User: The target is glutathione peroxidase from Massilia.

Target sequence: MNDTATLPPLPDRLSIDPSSPFHNRDAFMREIGIRFNDKDRHDVEEYCMSEGWIKVAAGRTLDRKGKPMLIKLKGKVEAYYK

Starting nanobody, numbered sequentially: DVQLVESGGGLVHPGGSLRLSCAASGRTSSIYLMGWFRQAPGKDREFVAAIRWSGGDTYYADSVQGRFTISRDNDKNSVYLQMNSLKPEDTAVYYCAARDLNTINARSFPYDYWGRGTQVTVSS

Computed backbone of the complex, before any changes:
Amino acid sequence: MNDTATLPPLPDRLSIDPSSPFHNRDAFMREIGIRFNDKDRHDVEEYCMSEGWIKVAAGRTLDRKGKPMLIKLKGKVEAYYK
Amino acid sequence: DVQLVESGGGLVHPGGSLRLSCAASGRTSSIYLMGWFRQAPGKDREFVAAIRWSGGDTYYADSVQGRFTISRDNDKNSVYLQMNSLKPEDTAVYYCAARDLNTINARSFPYDYWGRGTQVTVSS
């Protein structure tokens, strides 16, 4: 019994930002879906399921380091592999 | 709506060098992060490097730190991966990826657009 197709559990908190301590390179093996208040979101830059929030870009504004300006939205968060 | 085309792959002996290119075309004005991933036969896809389109900060996987350099040419909408001191374990298909701030176009976590890949083979 050699099942090598098991995906790791998705982290409780995950960020696209490669400079973030919550950037988990192993979690990006597959596409990840984010549901916020039971609706799929496609603009998520960071999530935390246990604390119940997502961070999304506030328009198209970038800071001097090229990072998007983020807004935190509180609610129910579910992450899943697509 | 954004197309990424990788090039520069090939066969090289251990210790050799290759330079990969990724040209972006289409509605690219809101792309803010680009990167390289790779997938070896029988293995999961893994992160290699990323660069911020503005500001130019770069990030690398531990396995390539010090050997690979990611860079960009904004005039050509292109990102490059200079790969030095190549090892057999670097053998993989290398994929370019991009993250878009435009929410109409953003469809995936972590990256929205992916190229078809370019093969890199490091072998005697």
């Amino acid at each position: 019994m050699n099942d090598t197709a098991t995906l790791p559990p998705l982290p409780d908190r995950l960020s696209i930002d490669p400079s973030s301590p919550f950037h988990n390179r192993d979690a990006f093996m597959r596409e990840i879906g984010i549901r916020f208040n039971d609706k799929d979101r496609h603009d998520v830059e960071e999530y935390c399921m246990s604390e119940g929030w997502i961070k999304v870009a506030a328009g198209r504004t970038l800071d001097r380091k090229g990072k998007p300006m983020l807004i935190k939205l509180k609610g129910k968060v579910e992450a899943y592999y697509k | 709506d954004v197309q990424l085309v990788e090039s520069g792959g090939g066969l090289v002996h251990p210790g050799g060098s290759l330079r990969l290119s990724c040209a972006a075309s289409g509605r690219t004005s809101s792309i803010y992060l680009m990167g390289w991933f790779r997938q070896a036969p029988g293995k999961d896809r893994e992160f290699v490097a990323a660069i911020r389109w503005s500001g130019g900060d770069t990030y690398y996987a531990d396995s390539v730190q010090g050997r690979f350099t990611i860079s960009r040419d904004n005039d050509k909408n292109s990102v490059y991966l200079q790969m030095n001191s190549l090892k057999p374990e670097d053998t993989a298909v290398y994929y370019c990826a991009a993250r878009d701030l435009n929410t109409i176009n953003a469809r995936s976590f972590p990256y929205d657009y992916w190229g078809r890949g370019t093969q890199v083979t490091v072998s005697s």

Advisor: Every structure and every change in binding here is a prediction, not a measurement.

User: Is predicted binding better after Arg99Ala, or not?

Advisor: No, it's far worse. The binder's Arg99, in CDR3, packs against target Ile16, hydrogen-bonds to the Val44 backbone and forms a salt bridge with Glu45. Alanine has neither the reach nor the charge for that, and no reliable pose emerges. The starting design remains the incumbent, the best so far.

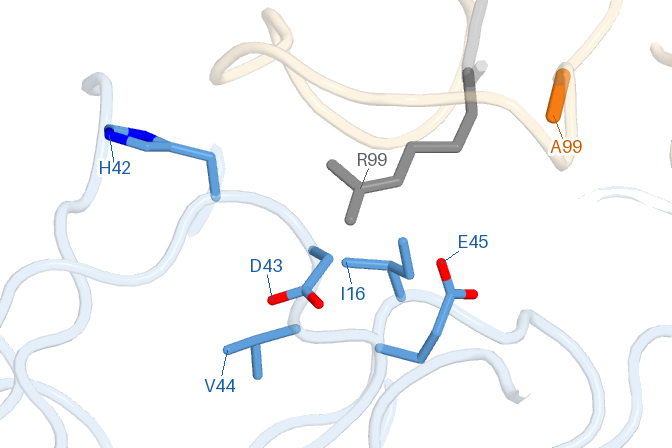
Arg99Ala near target Ile16, Val44 and Glu45, with the old side chain gray, the new one orange and target residues blue. Throughout, dashed lines are the polar contacts of just the one model drawn; some don't hold up in repeat predictions, and the text doesn't count them.

User: True or false: Arg99Leu makes the nanobody a weaker binder in the model.

Advisor: True, much weaker. Leucine restores some bulk, but the complex again finds no convincing arrangement. With target Glu45 so close, a purely hydrophobic side chain seems a poor substitute for arginine.

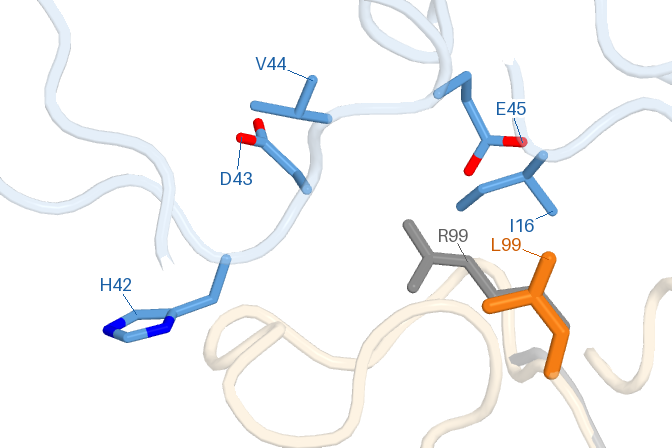
Arg99Leu overlaid on the earlier pose, near target Ile16, Val44 and Glu45.

User: Does Asp57Glu do anything to computed binding at all?

Advisor: Not really, it's neutral. This CDR2 residue only grazes target Lys65, and the longer acid does the same without forming a salt bridge. Asp57 stays.

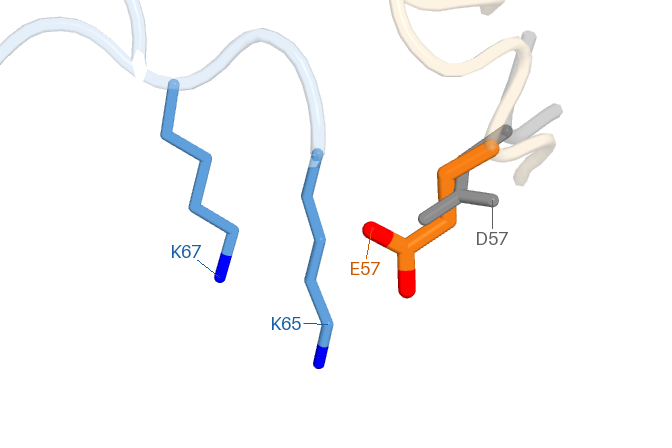
Asp57Glu beside target Lys65 and Lys67.

User: Relative to the incumbent, would Tyr59Phe be expected to raise or lower binding?

Advisor: Raise it, most likely. In CDR2, either ring rests on target Pro18 and Ser19, so the hydroxyl appears unnecessary. The binder's Arg52 gains a hydrogen bond to Ser19, while its Phe109 loses contact with target Tyr47. The new bond may explain the gain, and this variant becomes the incumbent.

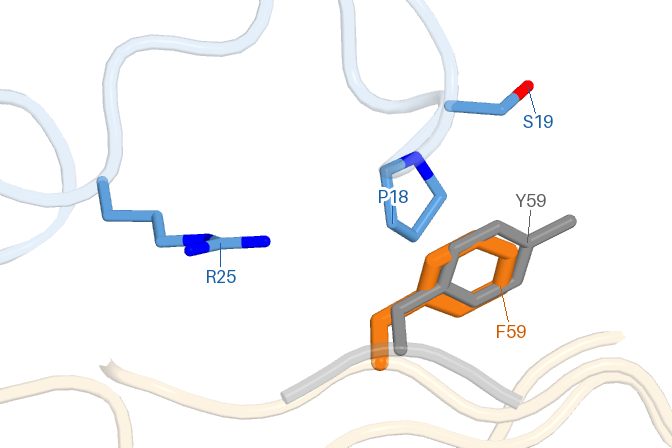
Tyr59Phe with target Pro18, Ser19 and Arg25.

User: Statement: Ser108Pro+Pro110Ile would impair recognition of the target. True?

Advisor: True, predicted recognition is impaired. In CDR3, Ser108 hydrogen-bonds to target Glu31, whereas proline packs against Ile34 and His42. Pro110 lies against target Ile16 and Phe28, whereas isoleucine only brushes Ile16.

The binder's Arg107 gains a salt bridge to Glu31 and its Phe109 adds packing, but its Tyr32, Arg45 and Arg99 lose hydrogen bonds. Moving a proline probably reshapes the loop, though neither replacement can be blamed alone. Both are dropped.

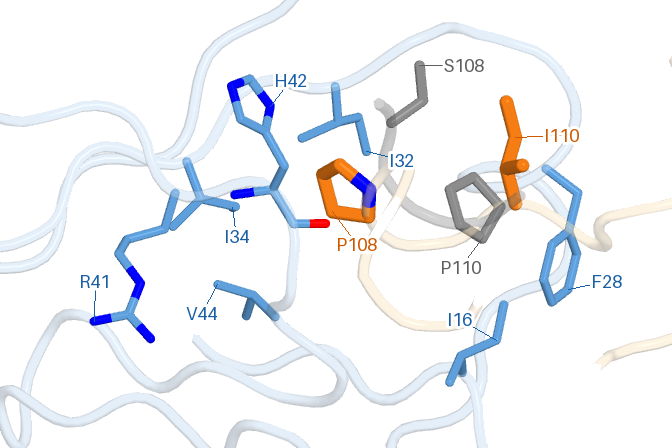
Ser108Pro+Pro110Ile among target Ile16, Phe28, Ile34 and His42.

User: True or false: relative to the incumbent, Tyr32His+Phe109Tyr would favor binding.

Advisor: False; it is predicted to disfavor binding heavily, leaving no dependable pose. The binder's Tyr32, in CDR1, hydrogen-bonds to target Glu45 and contacts Leu62 and Pro68. Its Phe109 occupies a hydrophobic pocket formed by target Leu14, Ile16, Phe28, Ile32 and Val44. Histidine shortens the first side chain and tyrosine may bury a hydroxyl at the second, so either could be responsible.

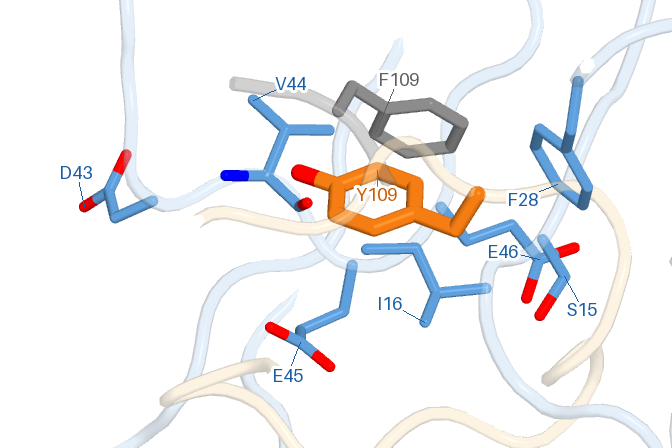
Phe109Tyr overlaid on the earlier pose, near target Ile16, Phe28 and Val44.

User: Is modelled binding better after Arg99Lys+Arg107Phe, or not?

Advisor: No, it's much worse. Lysine keeps the charge and the contact with target Ile16, but loses the Glu45 salt bridge and Val44 hydrogen bond. In CDR3, Arg107 uses its backbone to bond with target His42 and Lys82, whereas phenylalanine enters the pocket around Leu14, Ile16 and Phe28. That is Phe109's site in the incumbent, suggesting a rearranged loop. The extra packing does not rescue the pair.

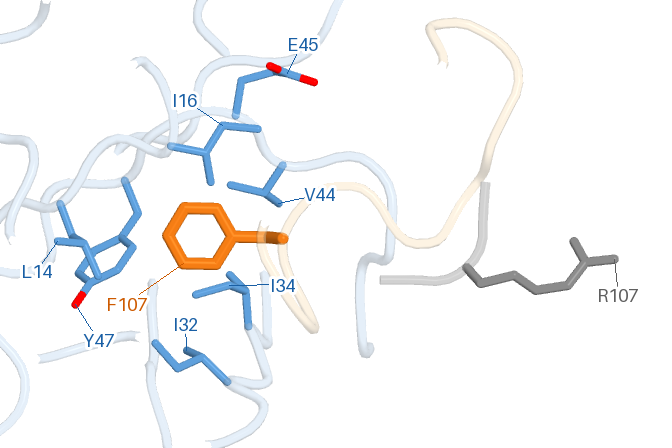
Arg107Phe near target Leu14, Ile16, Ile32 and Val44, with the old binder overlaid on the new pose.

User: True or false: Arg52Leu+Asn102Gly makes for a weaker binder.

Advisor: True, it is predicted to be weaker. The binder's Arg52, in CDR2, pairs with target Asp17, hydrogen-bonds to Ser19 and lies along Gly66 and Lys67. Leucine removes the like-charge encounter with Lys67, but retains only packing on that residue. In CDR3, glycine gives up most of Asn102's contact with target Arg60, and Ser108 loses its bond to target Glu31. The lost polar contacts plausibly outweigh any relief from repulsion, so the incumbent holds.

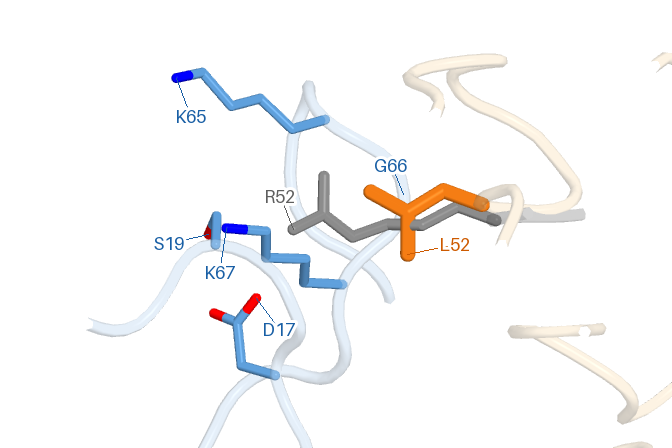
Arg52Leu near target Asp17, Ser19 and Lys67.

User: Does Phe109Leu do anything to predicted binding?

Advisor: Yes, it weakens it greatly, and no trustworthy pose remains. Phe109 fills the target's hydrophobic pocket while its backbone bonds to that of target Ile32. Leucine is also hydrophobic, but with the rest of this loop unchanged, it may be too small or wrongly shaped for the space.

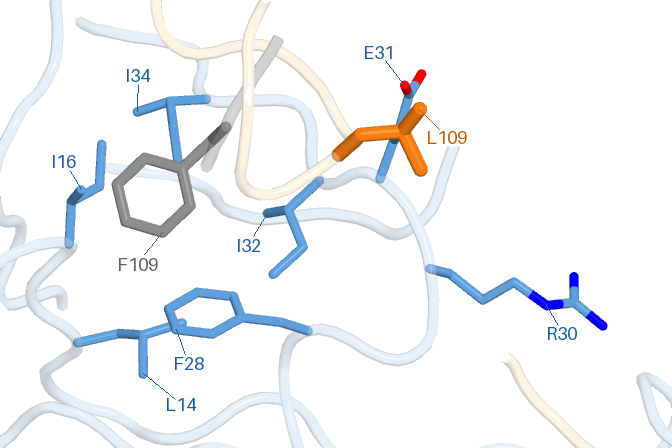
Phe109Leu overlaid on the earlier pose, near target Leu14, Ile16, Phe28 and Ile32.

User: Would Leu33Phe be expected to raise or lower binding relative to the incumbent?

Advisor: Lower it, most likely by a lot. Leu33, in CDR1, sits against target Pro18, and with phenylalanine the model cannot place the binder reliably. Aromatic rings often pack well on proline, but this spot may lack the room.

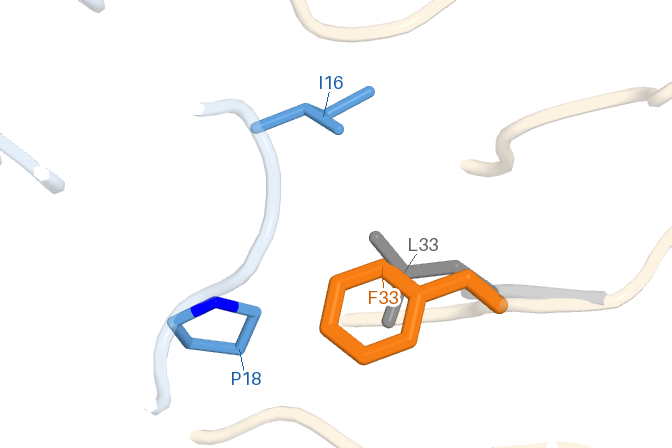
Leu33Phe beside target Ile16 and Pro18.

User: Statement: Thr103Ser would impair recognition. True?

Advisor: Not true; computed recognition stays steady. Thr103, in CDR3, leans on target Asp43, and serine hardly reaches it. The methyl group seems to contribute little, but with nothing gained, threonine stays.

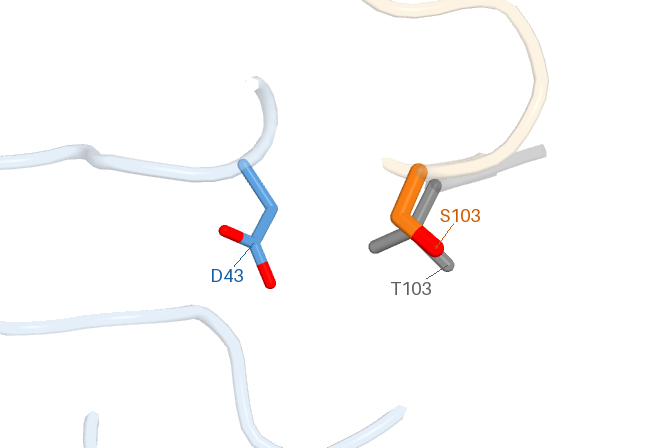
Thr103Ser beside target Asp43.

User: True or false: Leu33Phe+Arg52Asn would favor binding over the incumbent.

Advisor: False; modelled binding falls sharply, with no credible pose. Asparagine cannot reproduce arginine's salt bridge to target Asp17, so it is unlikely to offset crowding at Pro18. However, Leu33Phe does comparable damage alone, which leaves asparagine's own effect unknown.

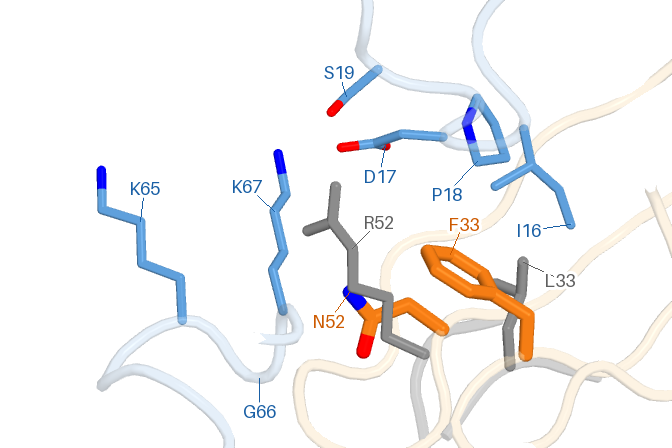
Leu33Phe+Arg52Asn near target Asp17, Pro18, Ser19 and Lys67.

User: Is binding better after Arg52Ser+Ser54Gly, or not?

Advisor: No, the prediction is far worse. Serine at 52 makes no lasting contact, giving up arginine's links to target Asp17 and Ser19. Position 54, also in CDR2, only skims the target loop around Lys65 and Gly66 before and after. The binder's Arg45 and Ser108 lose hydrogen bonds too. Losing Arg52 is the likelier cause, although glycine could also loosen CDR2.

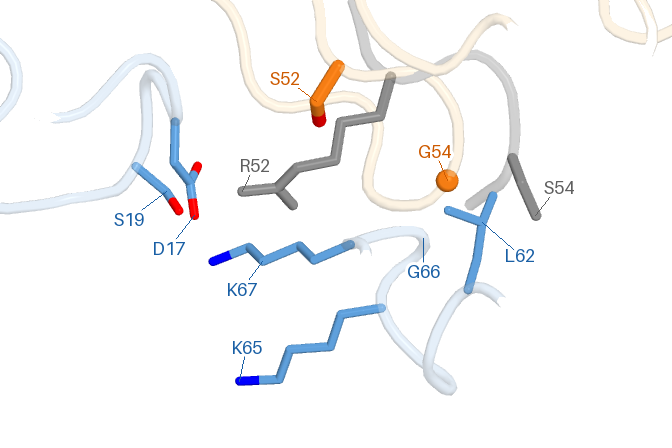
Arg52Ser+Ser54Gly near target Asp17, Ser19, Lys65 and Gly66.

User: True or false: Phe109Gly makes the nanobody a weaker binder.

Advisor: True, far weaker by prediction, and the model settles on no clear complex. Glycine offers nothing to the pocket around target Ile16 and Phe28, and its flexibility probably makes the backbone bond to target Ile32 harder to hold.

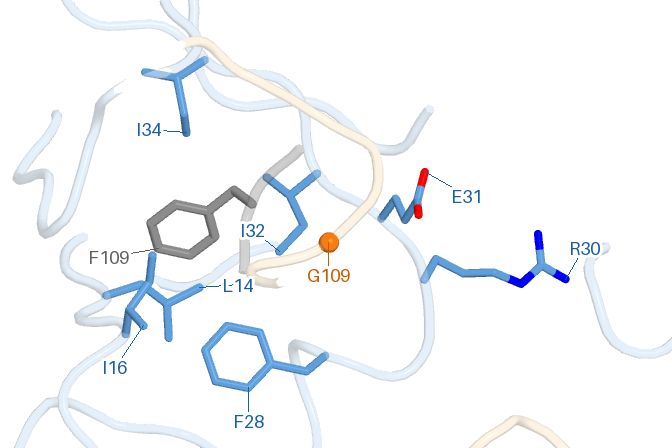
Phe109Gly overlaid on the earlier pose, near target Ile16, Phe28 and Ile32.

User: Does Gly55Lys do anything to binding at all?

Advisor: Not really, it's neutral in the model. Glycine, in CDR2, scarcely meets target Lys65, while lysine packs against it and hydrogen-bonds to the Arg64 backbone. The binder's Phe109 picks up target Ile34, and its Asn102 loses Arg60. These changes may cancel, or a flexible surface contact may be worth little. Gly55 stays.

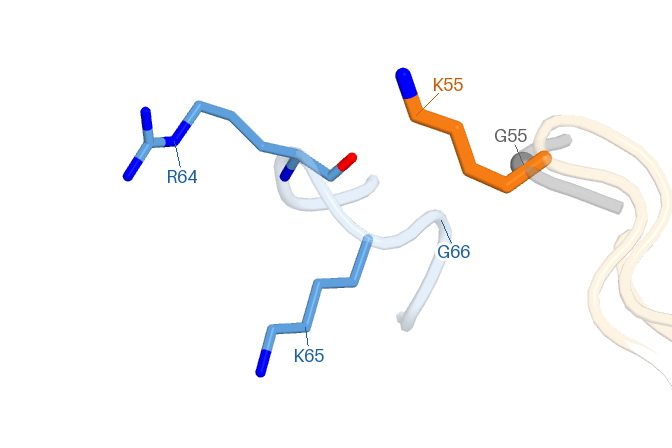
Gly55Lys with target Arg64, Lys65 and Gly66.

User: Relative to the incumbent, would Tyr32Lys+Gly55Ser be expected to raise or lower binding?

Advisor: Lower it, most likely, and severely. The binder adopts a different pose. Tyr32's contacts with target Glu45, Leu62 and Pro68 give way to lysine's glancing touch on Met29, and Ser55 bonds to target Glu31, leaving Lys65. Since position 55 tolerates even lysine, losing the ring at 32 is the stronger suspect, though it is not tested alone.

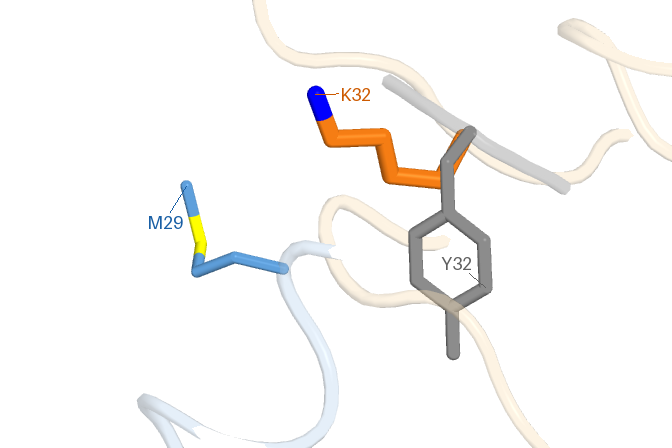
Tyr32Lys near target Met29, with the old binder overlaid on the new pose.

User: Statement: Gly55Val+Arg99Ser would impair recognition. True?

Advisor: True, it is predicted to suffer badly, and the pose becomes uncertain. Serine is too short and uncharged to replace arginine against target Ile16 and Glu45, consistent with the other replacements at 99. Valine's effect near target Lys65 cannot be separated out.

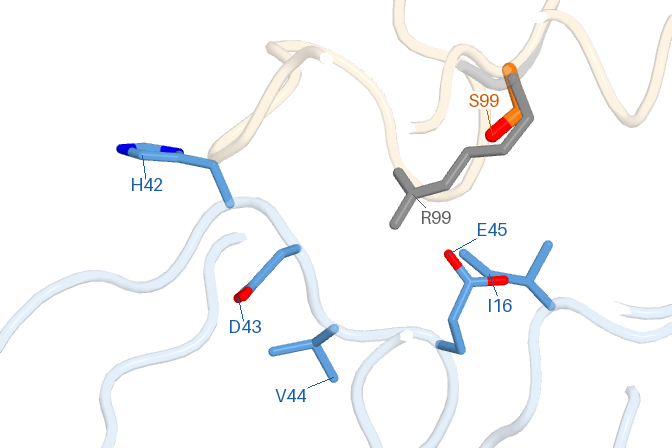
Arg99Ser overlaid on the earlier pose, near target Ile16, Val44 and Glu45.

User: True or false: relative to the incumbent, Phe109Leu+Pro110Ile would favor binding.

Advisor: True, according to the prediction, and this becomes the incumbent. The pose shifts. Leu109 keeps target Ile16 but leaves Leu14, Phe28 and Ile32 for Ser15, Ile34, Glu45 and Tyr47, and its backbone bond moves from Ile32 to Val44. Position 110 trades target Ile16 and Phe28 for Glu31. The binder's Ile104 now packs against target Glu45, Ala57 and Pro68, while its Tyr32, Arg45 and Arg99 lose hydrogen bonds.

Phe109Leu alone is very damaging, and Pro110Ile loses ground when paired with Ser108Pro, so the gain belongs to this combination. Removing proline may free CDR3 to seat leucine differently.

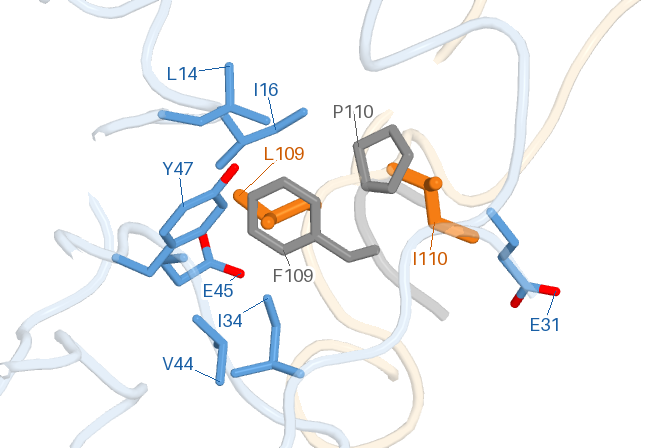
Phe109Leu+Pro110Ile among target Ile16, Glu31, Ile34, Val44 and Tyr47.

User: Is predicted binding better after Leu101Tyr, or not?

Advisor: No, it's far worse, with no well-defined pose. Leu101, in CDR3, nestles against target Arg60, Thr61, Leu62 and Pro68. Tyrosine's long, rigid ring probably overfills that space, so leucine stays.

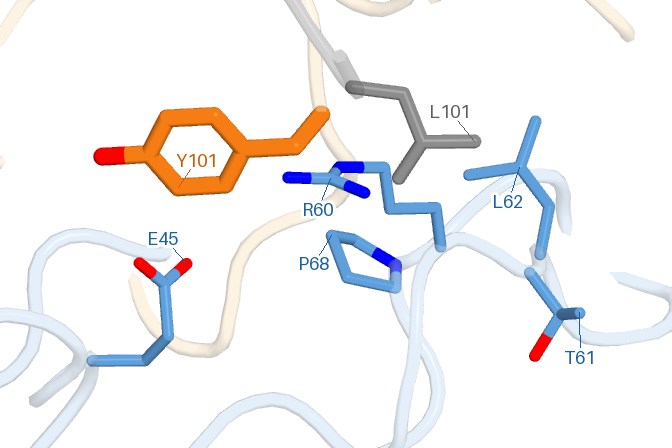
Leu101Tyr overlaid on the earlier pose, near target Arg60, Thr61, Leu62 and Pro68.

User: Which design comes out best overall?

Advisor: The one carrying Tyr59Phe+Phe109Leu+Pro110Ile. Its predicted binding is far better than the starting design's, though the modelled interface is only moderately certain.

Its sequence is: DVQLVESGGGLVHPGGSLRLSCAASGRTSSIYLMGWFRQAPGKDREFVAAIRWSGGDTFYADSVQGRFTISRDNDKNSVYLQMNSLKPEDTAVYYCAARDLNTINARSLIYDYWGRGTQVTVSS

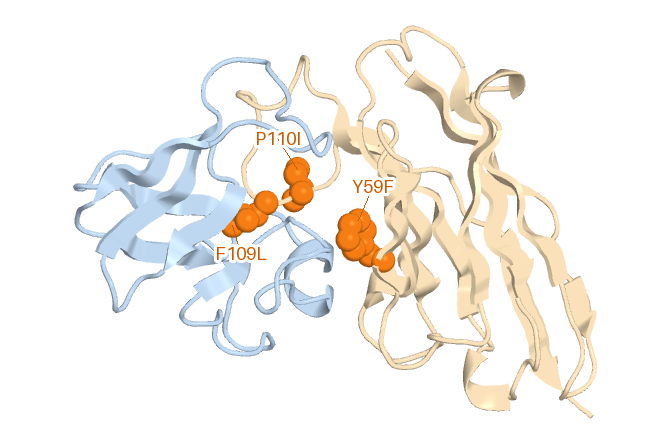
The final complex, with the target pale blue, the binder pale orange and side chains that differ from the start as orange spheres.

User: What does this target want from a binder?

Advisor: The predictions favor arginine at binder position 99, spanning target Ile16 and Glu45, and at 52, engaging Asp17 and Ser19, although 52 is only ever changed alongside another position. Around target Pro18, they favor leucine at 33 and phenylalanine at 59. Against target Leu62 and Pro68, they favor leucine at 101 and, less certainly, tyrosine at 32.

Binder position 109 needs a hydrophobic side chain matched to its loop: phenylalanine beside Pro110 or, better, leucine beside Ile110. That second arrangement also has Ile104 packing on the target and CDR3 making backbone bonds to target His42 and Val44. The binder's framework residues Phe37, Asp44, Arg45 and Phe47 cover the target helix bearing Arg25, Phe28 and Met29, but go untested.

The replacements tried alone at 55, 57 and 103 make little predicted difference. The predictions argue against aromatic rings at 33 or 101, giving up either key arginine, and shrinking 109 without adapting its neighbor.